The target was the response regulatory domain of the tetrathionate response regulatory protein TtrR from Salmonella typhimurium.

Target sequence: TIHLLDDDTAVTNACAFLLESLGYDVKCWTQGADFLAQASLYQAGVVLLDMRMPVLDGQGVHDALRQCGSTLAVVFLTGHGDVPMAVEQMKRGAVDFLQKPVSVKPLQAALERAL

Starting nanobody, numbered sequentially along the chain: QVQLQESGGGLVQPGSSLRLSCAASGFTFSDYYMHWVRQAPGKGPEWVSIIDDNGRPLNYATSVKGRFSISRDNPSKTLYLQMNSLRPEDSAVYYCARDDSYYERSGYRFKLNAYRGQGTQVTVSS

Backbone model:
Amino acid sequence: TIHLLDDDTAVTNACAFLLESLGYDVKCWTQGADFLAQASLYQAGVVLLDMRMPVLDGQGVHDALRQCGSTLAVVFLTGHGDVPMAVEQMKRGAVDFLQKPVSVKPLQAALERAL
Amino acid sequence: QVQLQESGGGLVQPGSSLRLSCAASGFTFSDYYMHWVRQAPGKGPEWVSIIDDNGRPLNYATSVKGRFSISRDNPSKTLYLQMNSLRPEDSAVYYCARDDSYYERSGYRFKLNAYRGQGTQVTVSS
Repeated sequence: TIHLLDDDTAVTNACAFLLESLGYDVKCWTQGADFLAQASLYQAGVVLLDMRMPVLDGQGVHDALRQCGSTLAVVFLTGHGDVPMAVEQMKRGAVDFLQKPVSVKPLQAALERAL
Repeated sequence: QVQLQESGGGLVQPGSSLRLSCAASGFTFSDYYMHWVRQAPGKGPEWVSIIDDNGRPLNYATSVKGRFSISRDNPSKTLYLQMNSLRPEDSAVYYCARDDSYYERSGYRFKLNAYRGQGTQVTVSS
């Protein structure tokens, strides 16, 4: 299962459609707290995690996953100008990052590394 | 059995407008959210827009926001896409699709019905 966390529904619809077209099972979340409370954090899987979200941002979600020992691989979704923050998250265990808008080839490559 | 037939495409110059139509049958059209998606040769498929069952546009891809407008007419079981200010990068085969997404606990499972019509070709070139 691919978890997709982004508060922007246009981004989640576009990315989820692309993932479904590639044959992935996708579950979408708009709030990090809901994801952390209700997702299966100890099964193999990938989290496509928006860097910037209100209330609990991508760094906060990544920190929480690390603290609870989650087995989910983390790939960040970044906007323009977020590269230094994405690099820091790579040092903290993220598998990859992708710049928005997400396209098929970079997405496939990141998922191959994460799975 | 879901059936969808897209029409209204054509060859136009940049800056032009086109209106696409999608005739639906084989299901209760007014019960479903609907999408437009598109695919250009050599590229992956791209989501374009979604409209709810009452005709309220919900969202657009960032690449088309402000230029495209989704609408529907439930009595005629027809979905529309008004495309303004067309650009060469909008060139693609356009398809409509029925939303089969569902809520699972608090999360959302995105899914489109697998049926696609022949699509309608939009080509924007000078």

All structures and binding effects reported here were predicted; none were measured.

In round 1, mutating binder arginine 109 to aspartate was expected to weaken the complex. In CDR3, Arg109 had formed a salt bridge with target Asp25 while lying against the like-charged target Lys27. Aspartate may have turned that bridge into a repulsion, although the variant could not be placed reliably. The starting design remained the incumbent.

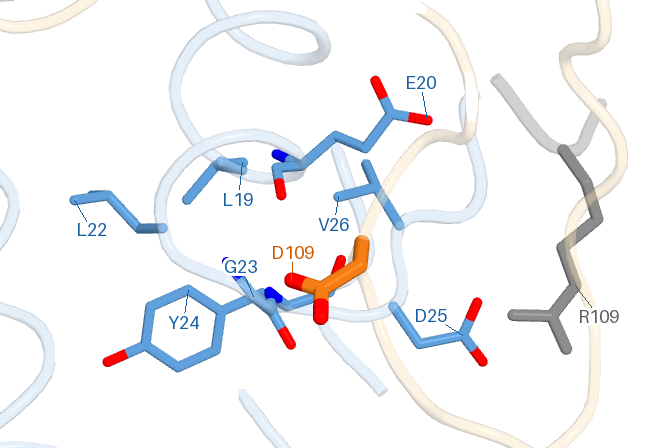
Arginine 109 to aspartate, overlaid on the earlier pose near target Glu20 and Asp25, with the old side chain gray, the new one orange and target residues blue. Each close-up shows one of several predicted models, with close polar atoms joined by dashes; some don't hold up in repeat predictions, and the text doesn't count them.

Round 2 changed binder arginine 109 to tyrosine, and predicted binding was far better than the incumbent's. Tyrosine gave up the salt bridge but still rested against target Lys27, plausibly keeping the packing without the repulsion. Binder Phe110 also gained a backbone-to-backbone hydrogen bond with target Val26, and binder Ser106 met target Asp34. The mutation was carried forward.

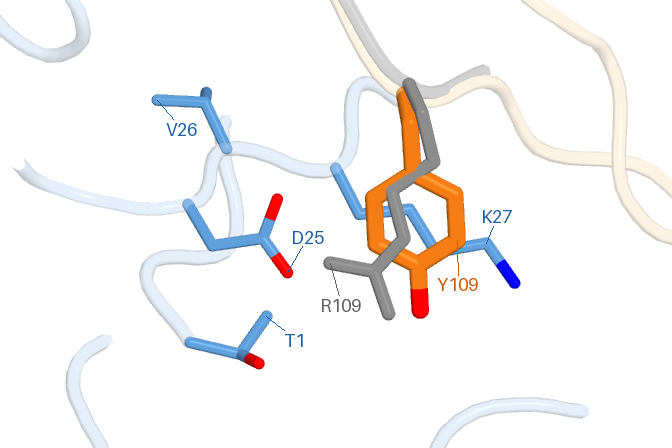
Arginine 109 to tyrosine, beside target Asp25, Val26 and Lys27.

Relative to the new incumbent, binder tyrosine 108 to phenylalanine in round 3 was predicted to strongly disfavor complex formation. Tyr108 had packed against Cys28 on a target strand and paired with its backbone. Removing only the hydroxyl left no dependable binding mode, which those contacts did not explain.

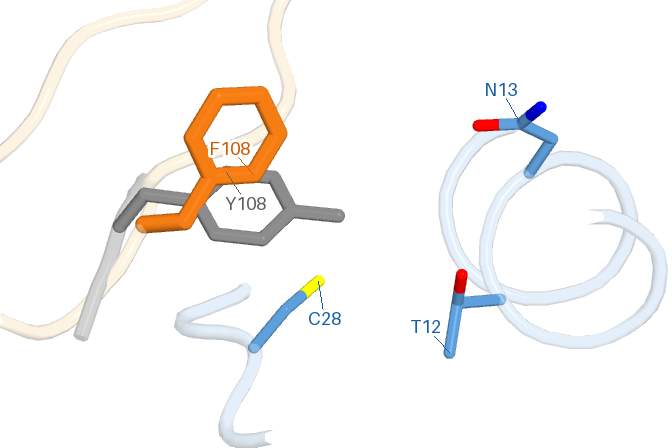
Tyrosine 108 to phenylalanine, near target Thr12, Asn13 and Cys28.

For round 4, binder phenylalanine 110 to arginine, the computed verdict was very unfavorable. The ring had lain across Asn13, Ala16, Phe17 and Glu20 of a target helix. The variant had no convincing fit, probably because a flexible, charged side chain suited the nonpolar center of this patch poorly.

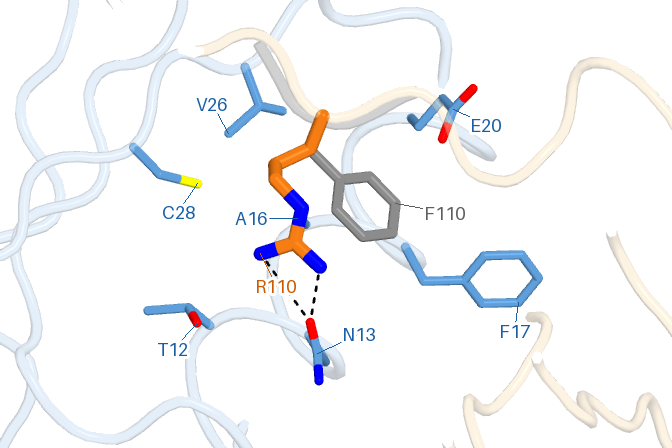
Phenylalanine 110 to arginine, with target Asn13, Ala16, Phe17 and Glu20.

With binder leucine 112 to histidine in round 5, predicted binding fell sharply. This CDR3 leucine had contacted target Phe17 while its backbone hydrogen-bonded to target Glu20. No trustworthy complex emerged, and the polar imidazole was presumably a poor substitute for an aliphatic group against that ring.

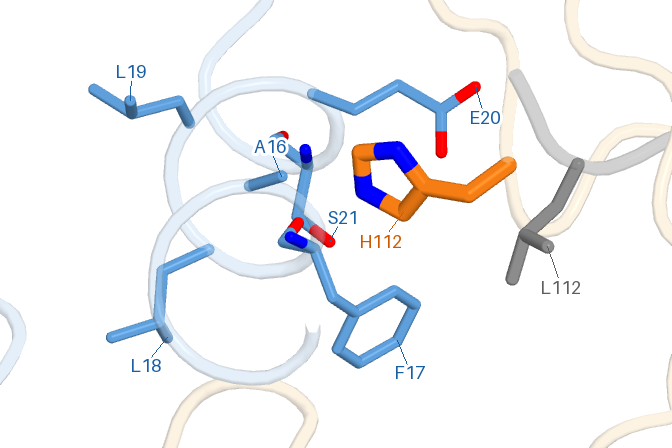
Leucine 112 to histidine, overlaid on the earlier pose near target Phe17 and Glu20.

In round 6, binder glutamate 104 to aspartate was expected to weaken the complex greatly. Glu104, in CDR3, had formed a salt bridge with target Lys27. Aspartate kept the charge on a shorter side chain and may have held it in an unsuitable place, but the variant's placement was too uncertain to tell.

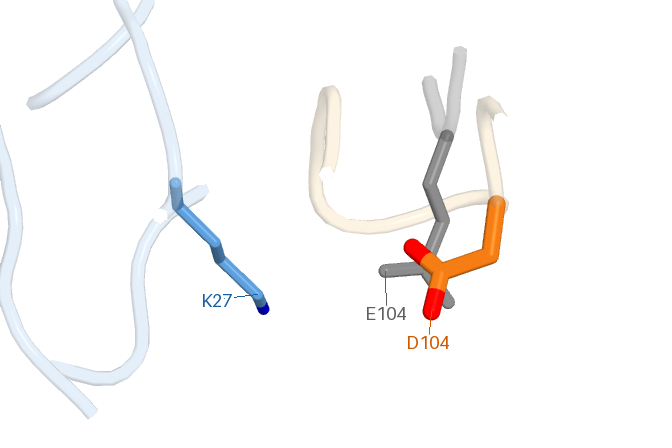
Glutamate 104 to aspartate, beside target Lys27.

Round 7 took binder glycine 107 to asparagine, which was modelled as far worse than the incumbent. The glycine had only grazed target Lys27, Cys28 and Trp29. The lack of a well-defined complex with asparagine suggested that this part of CDR3 needed either glycine's small size or its backbone freedom.

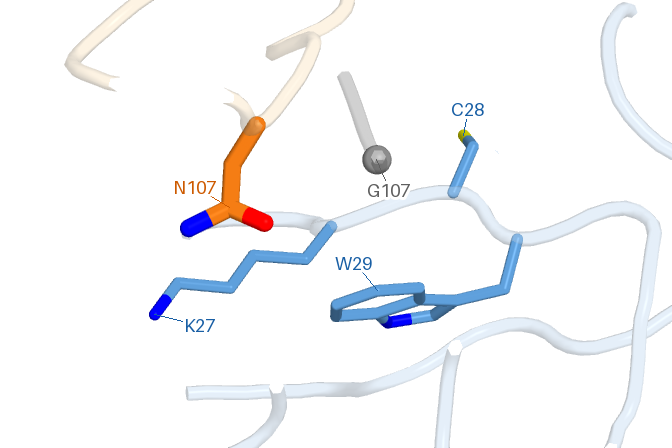
Glycine 107 to asparagine, near target Lys27, Cys28 and Trp29.

Compared with the incumbent, binder serine 106 to aspartate in round 8 was predicted to disfavor complex formation. Serine had rested on target Asp34. Aspartate instead formed a salt bridge with target Lys27, while binder Glu104 lost its own. The two carboxylates may have competed for one lysine, and the target's Asp34 may have repelled the new charge.

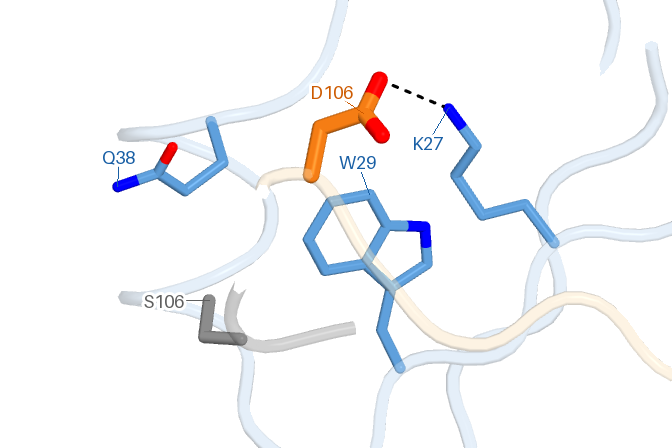
Serine 106 to aspartate, with the old binder overlaid on the new pose near target Lys27, Trp29 and Gln38.

The computed verdict on round 9, binder leucine 112 to glycine, was strongly unfavorable. Glycine removed the side chain that had touched target Phe17, and no reliable arrangement was found. Together with the histidine result, this suggested that the position needed hydrophobic bulk, since either replacement could in principle have kept the backbone bond to target Glu20.

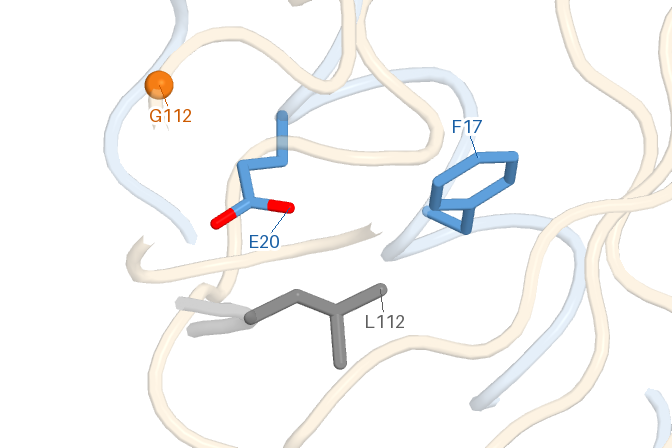
Leucine 112 to glycine, overlaid on the earlier pose beside target Phe17 and Glu20.

With binder isoleucine 50 to asparagine in round 10, predicted binding went up. Both residues at this CDR2 position only brushed target Asn13, though binder Asn59 gained packing against target Thr9. A polar side chain may have suited the surroundings better, but the direct contacts offered no clear explanation. This variant became the incumbent.

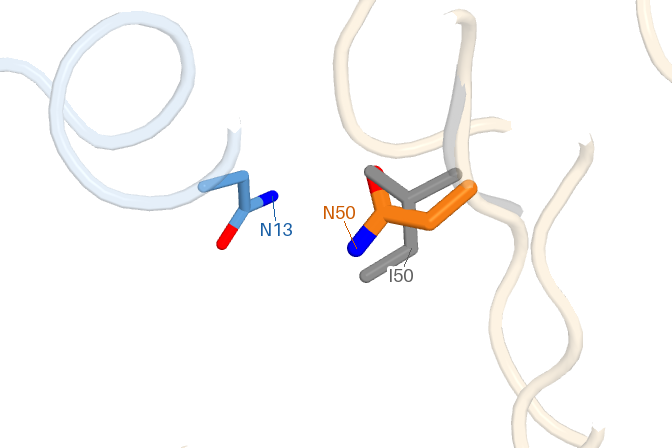
Isoleucine 50 to asparagine, near target Asn13.

In round 11, binder serine 106 to glycine was expected to strengthen the complex. In the incumbent, serine had hydrogen-bonded to target Gln38, whereas glycine made only glancing contact with target Trp29, Asp34 and Gln38. Binder Tyr115 gained packing against target Phe17, so a more pliable loop may have settled better overall. Gly106 was kept alongside Asn50 and Tyr109.

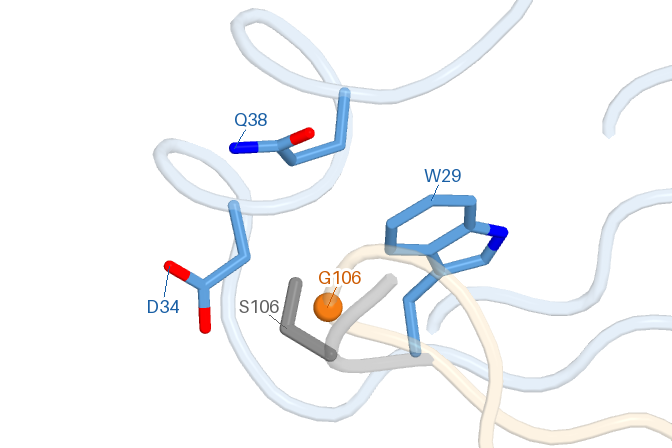
Serine 106 to glycine, with target Trp29, Asp34 and Gln38.

Round 12 changed binder glycine 107 to tyrosine, and the prediction was far worse than for the incumbent. Where glycine had hardly touched, tyrosine packed against target Lys27 and Trp29 and hydrogen-bonded to the backbone of target Gln38. However, binder Glu104 lost its salt bridge and backbone hydrogen bond to target Lys27, and binder Phe110 lost its pairing with target Val26. The added bulk apparently pried the loop off the strand, outweighing the new contacts.

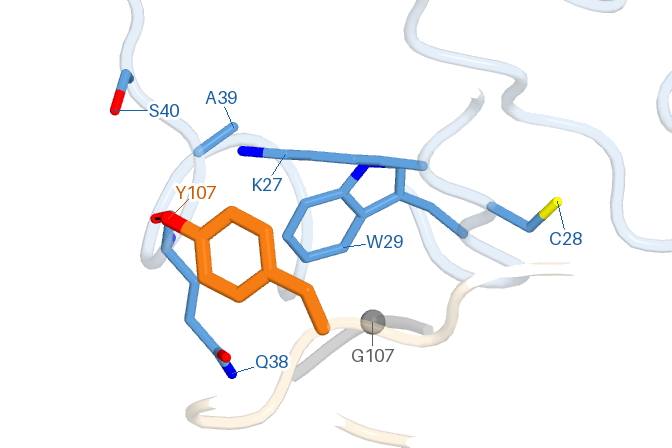
Glycine 107 to tyrosine, among target Lys27, Trp29 and Gln38.

Relative to the incumbent, binder tyrosine 108 to arginine in round 13 left modelled complex formation about the same. Arginine kept the backbone pairing with target Cys28 and exchanged packing there for a hydrogen bond to target Asn13. Binder Gly106 gained a backbone hydrogen bond to target Gln38, and binder Phe110 gained contact with target Glu20. Given the phenylalanine result, a polar tip may have mattered more here than a ring. Tyr108 stayed.

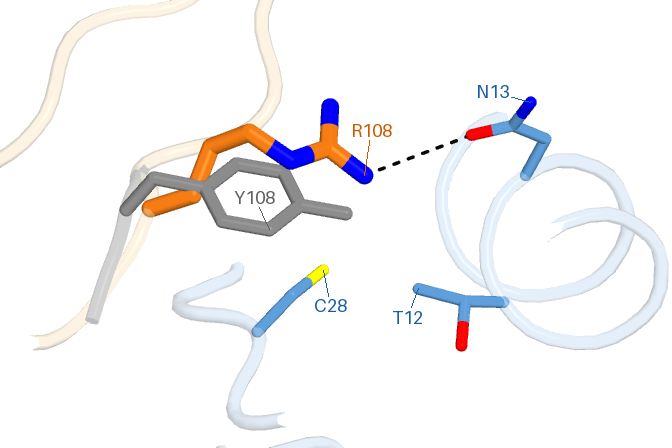
Tyrosine 108 to arginine, near target Thr12, Asn13 and Cys28.

For round 14, binder tyrosine 109 to aspartate, the predicted verdict was unfavorable. Aspartate still lay against target Lys27, but binder Lys111 lost its salt bridge with target Asp25. Binder Phe110 traded contact with target Asn13 for Glu20, and binder Tyr115 left target Phe17. Both charges had now fared worse than tyrosine, suggesting that a neutral ring suited the lysine's aliphatic stem best.

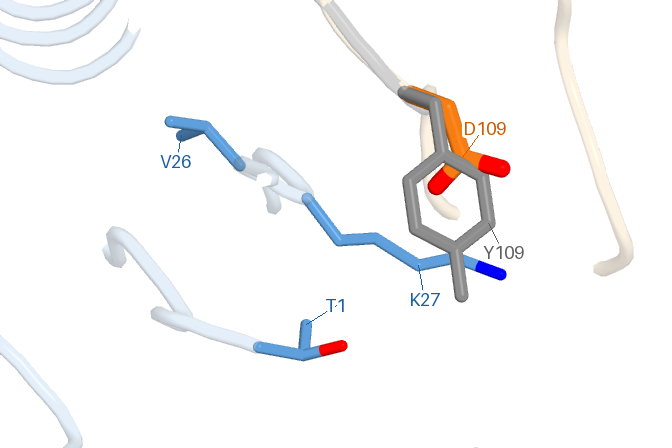
Tyrosine 109 to aspartate, beside target Thr1, Val26 and Lys27.

With binder asparagine 113 to leucine in round 15, predicted binding stayed roughly level. Neither residue at this CDR3 position made lasting contact with the target, so the added hydrophobic surface probably had nothing to engage. Binder Tyr115 lost its contact with target Phe17 at no evident cost. The incumbent was retained.

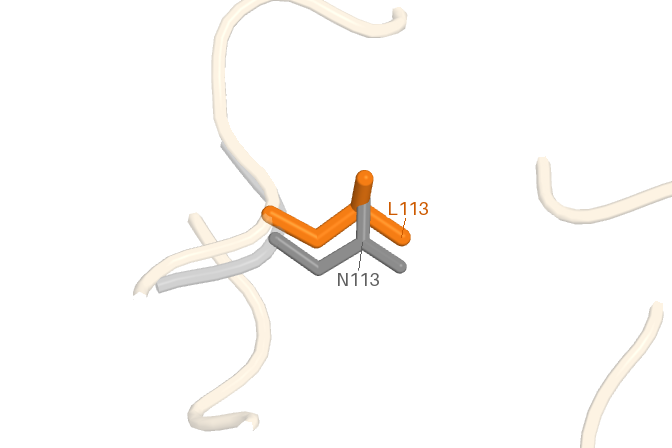
Asparagine 113 to leucine, with no target residue close enough to draw.

In round 16, binder phenylalanine 110 to aspartate was expected to weaken the complex severely. Phe110 had linked two target elements, its ring on helix residues Asn13, Ala16 and Phe17 and its backbone paired with strand residue Val26. Like arginine, aspartate yielded no credible binding geometry, pointing to a need for a large nonpolar group.

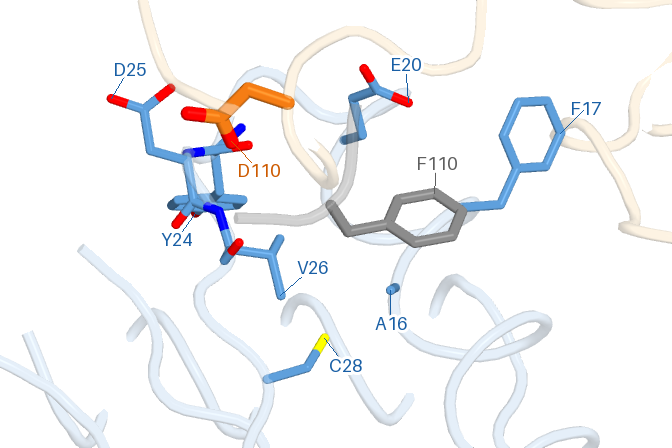
Phenylalanine 110 to aspartate, overlaid on the earlier pose near target Ala16, Phe17, Glu20 and Val26.

Round 17 took binder glutamate 104 to asparagine, which was predicted to be about equivalent to the incumbent. Asparagine kept the backbone hydrogen bond to target Lys27 and replaced the salt bridge with a hydrogen bond. Charge therefore seemed dispensable, and short reach alone could not explain the result for the similarly sized aspartate. Glu104 was retained.

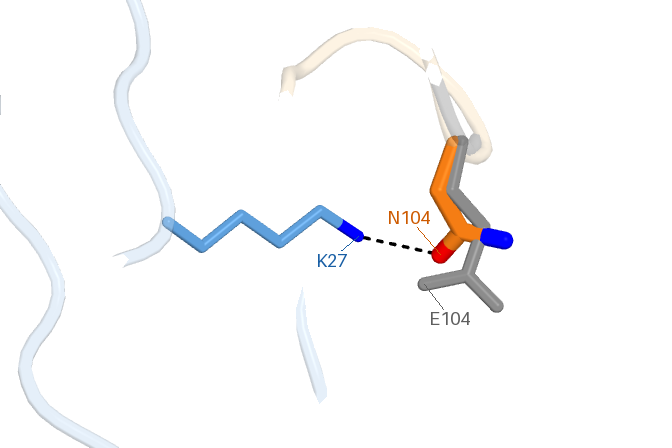
Glutamate 104 to asparagine, beside target Lys27.

The best design combined isoleucine 50 to asparagine, serine 106 to glycine and arginine 109 to tyrosine. Its predicted binding was far better than the starting design's, and its interface was modelled with moderate confidence.

Final sequence: QVQLQESGGGLVQPGSSLRLSCAASGFTFSDYYMHWVRQAPGKGPEWVSNIDDNGRPLNYATSVKGRFSISRDNPSKTLYLQMNSLRPEDSAVYYCARDDSYYERGGYYFKLNAYRGQGTQVTVSS

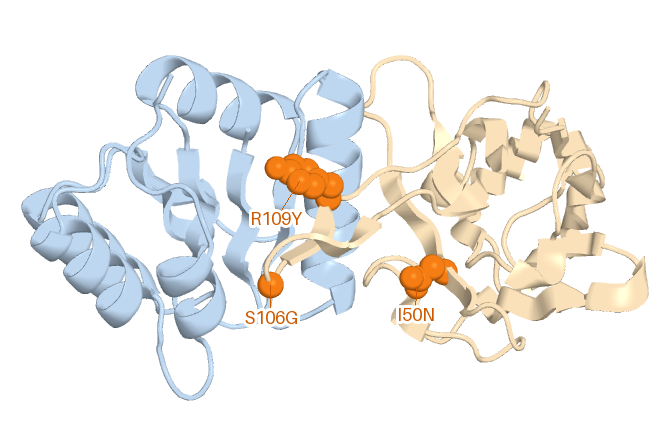
The whole final complex, with the target pale blue, the binder pale orange and the side chains that differ from the start as orange spheres.

Overall, the predictions favored a binder that covered the target helix around Phe17 and paired with the target strand from Val26 to Cys28. Binder framework residues Val37, Pro45 and Trp47, which were never varied, surrounded Phe17 together with Phe110 and Leu112, where large hydrophobic side chains were preferred. The backbones of binder residues 108 and 110 held the strand. Target Lys27 was best served by tyrosine at binder position 109 and glutamate or asparagine at 104. Elsewhere in the binder, the predictions favored glycine at 106 and 107, tyrosine or arginine at 108, and asparagine at 50. They disfavored charge at 109 or 110, aspartate at 104 or 106, added bulk at 107, phenylalanine at 108, and histidine or glycine at 112.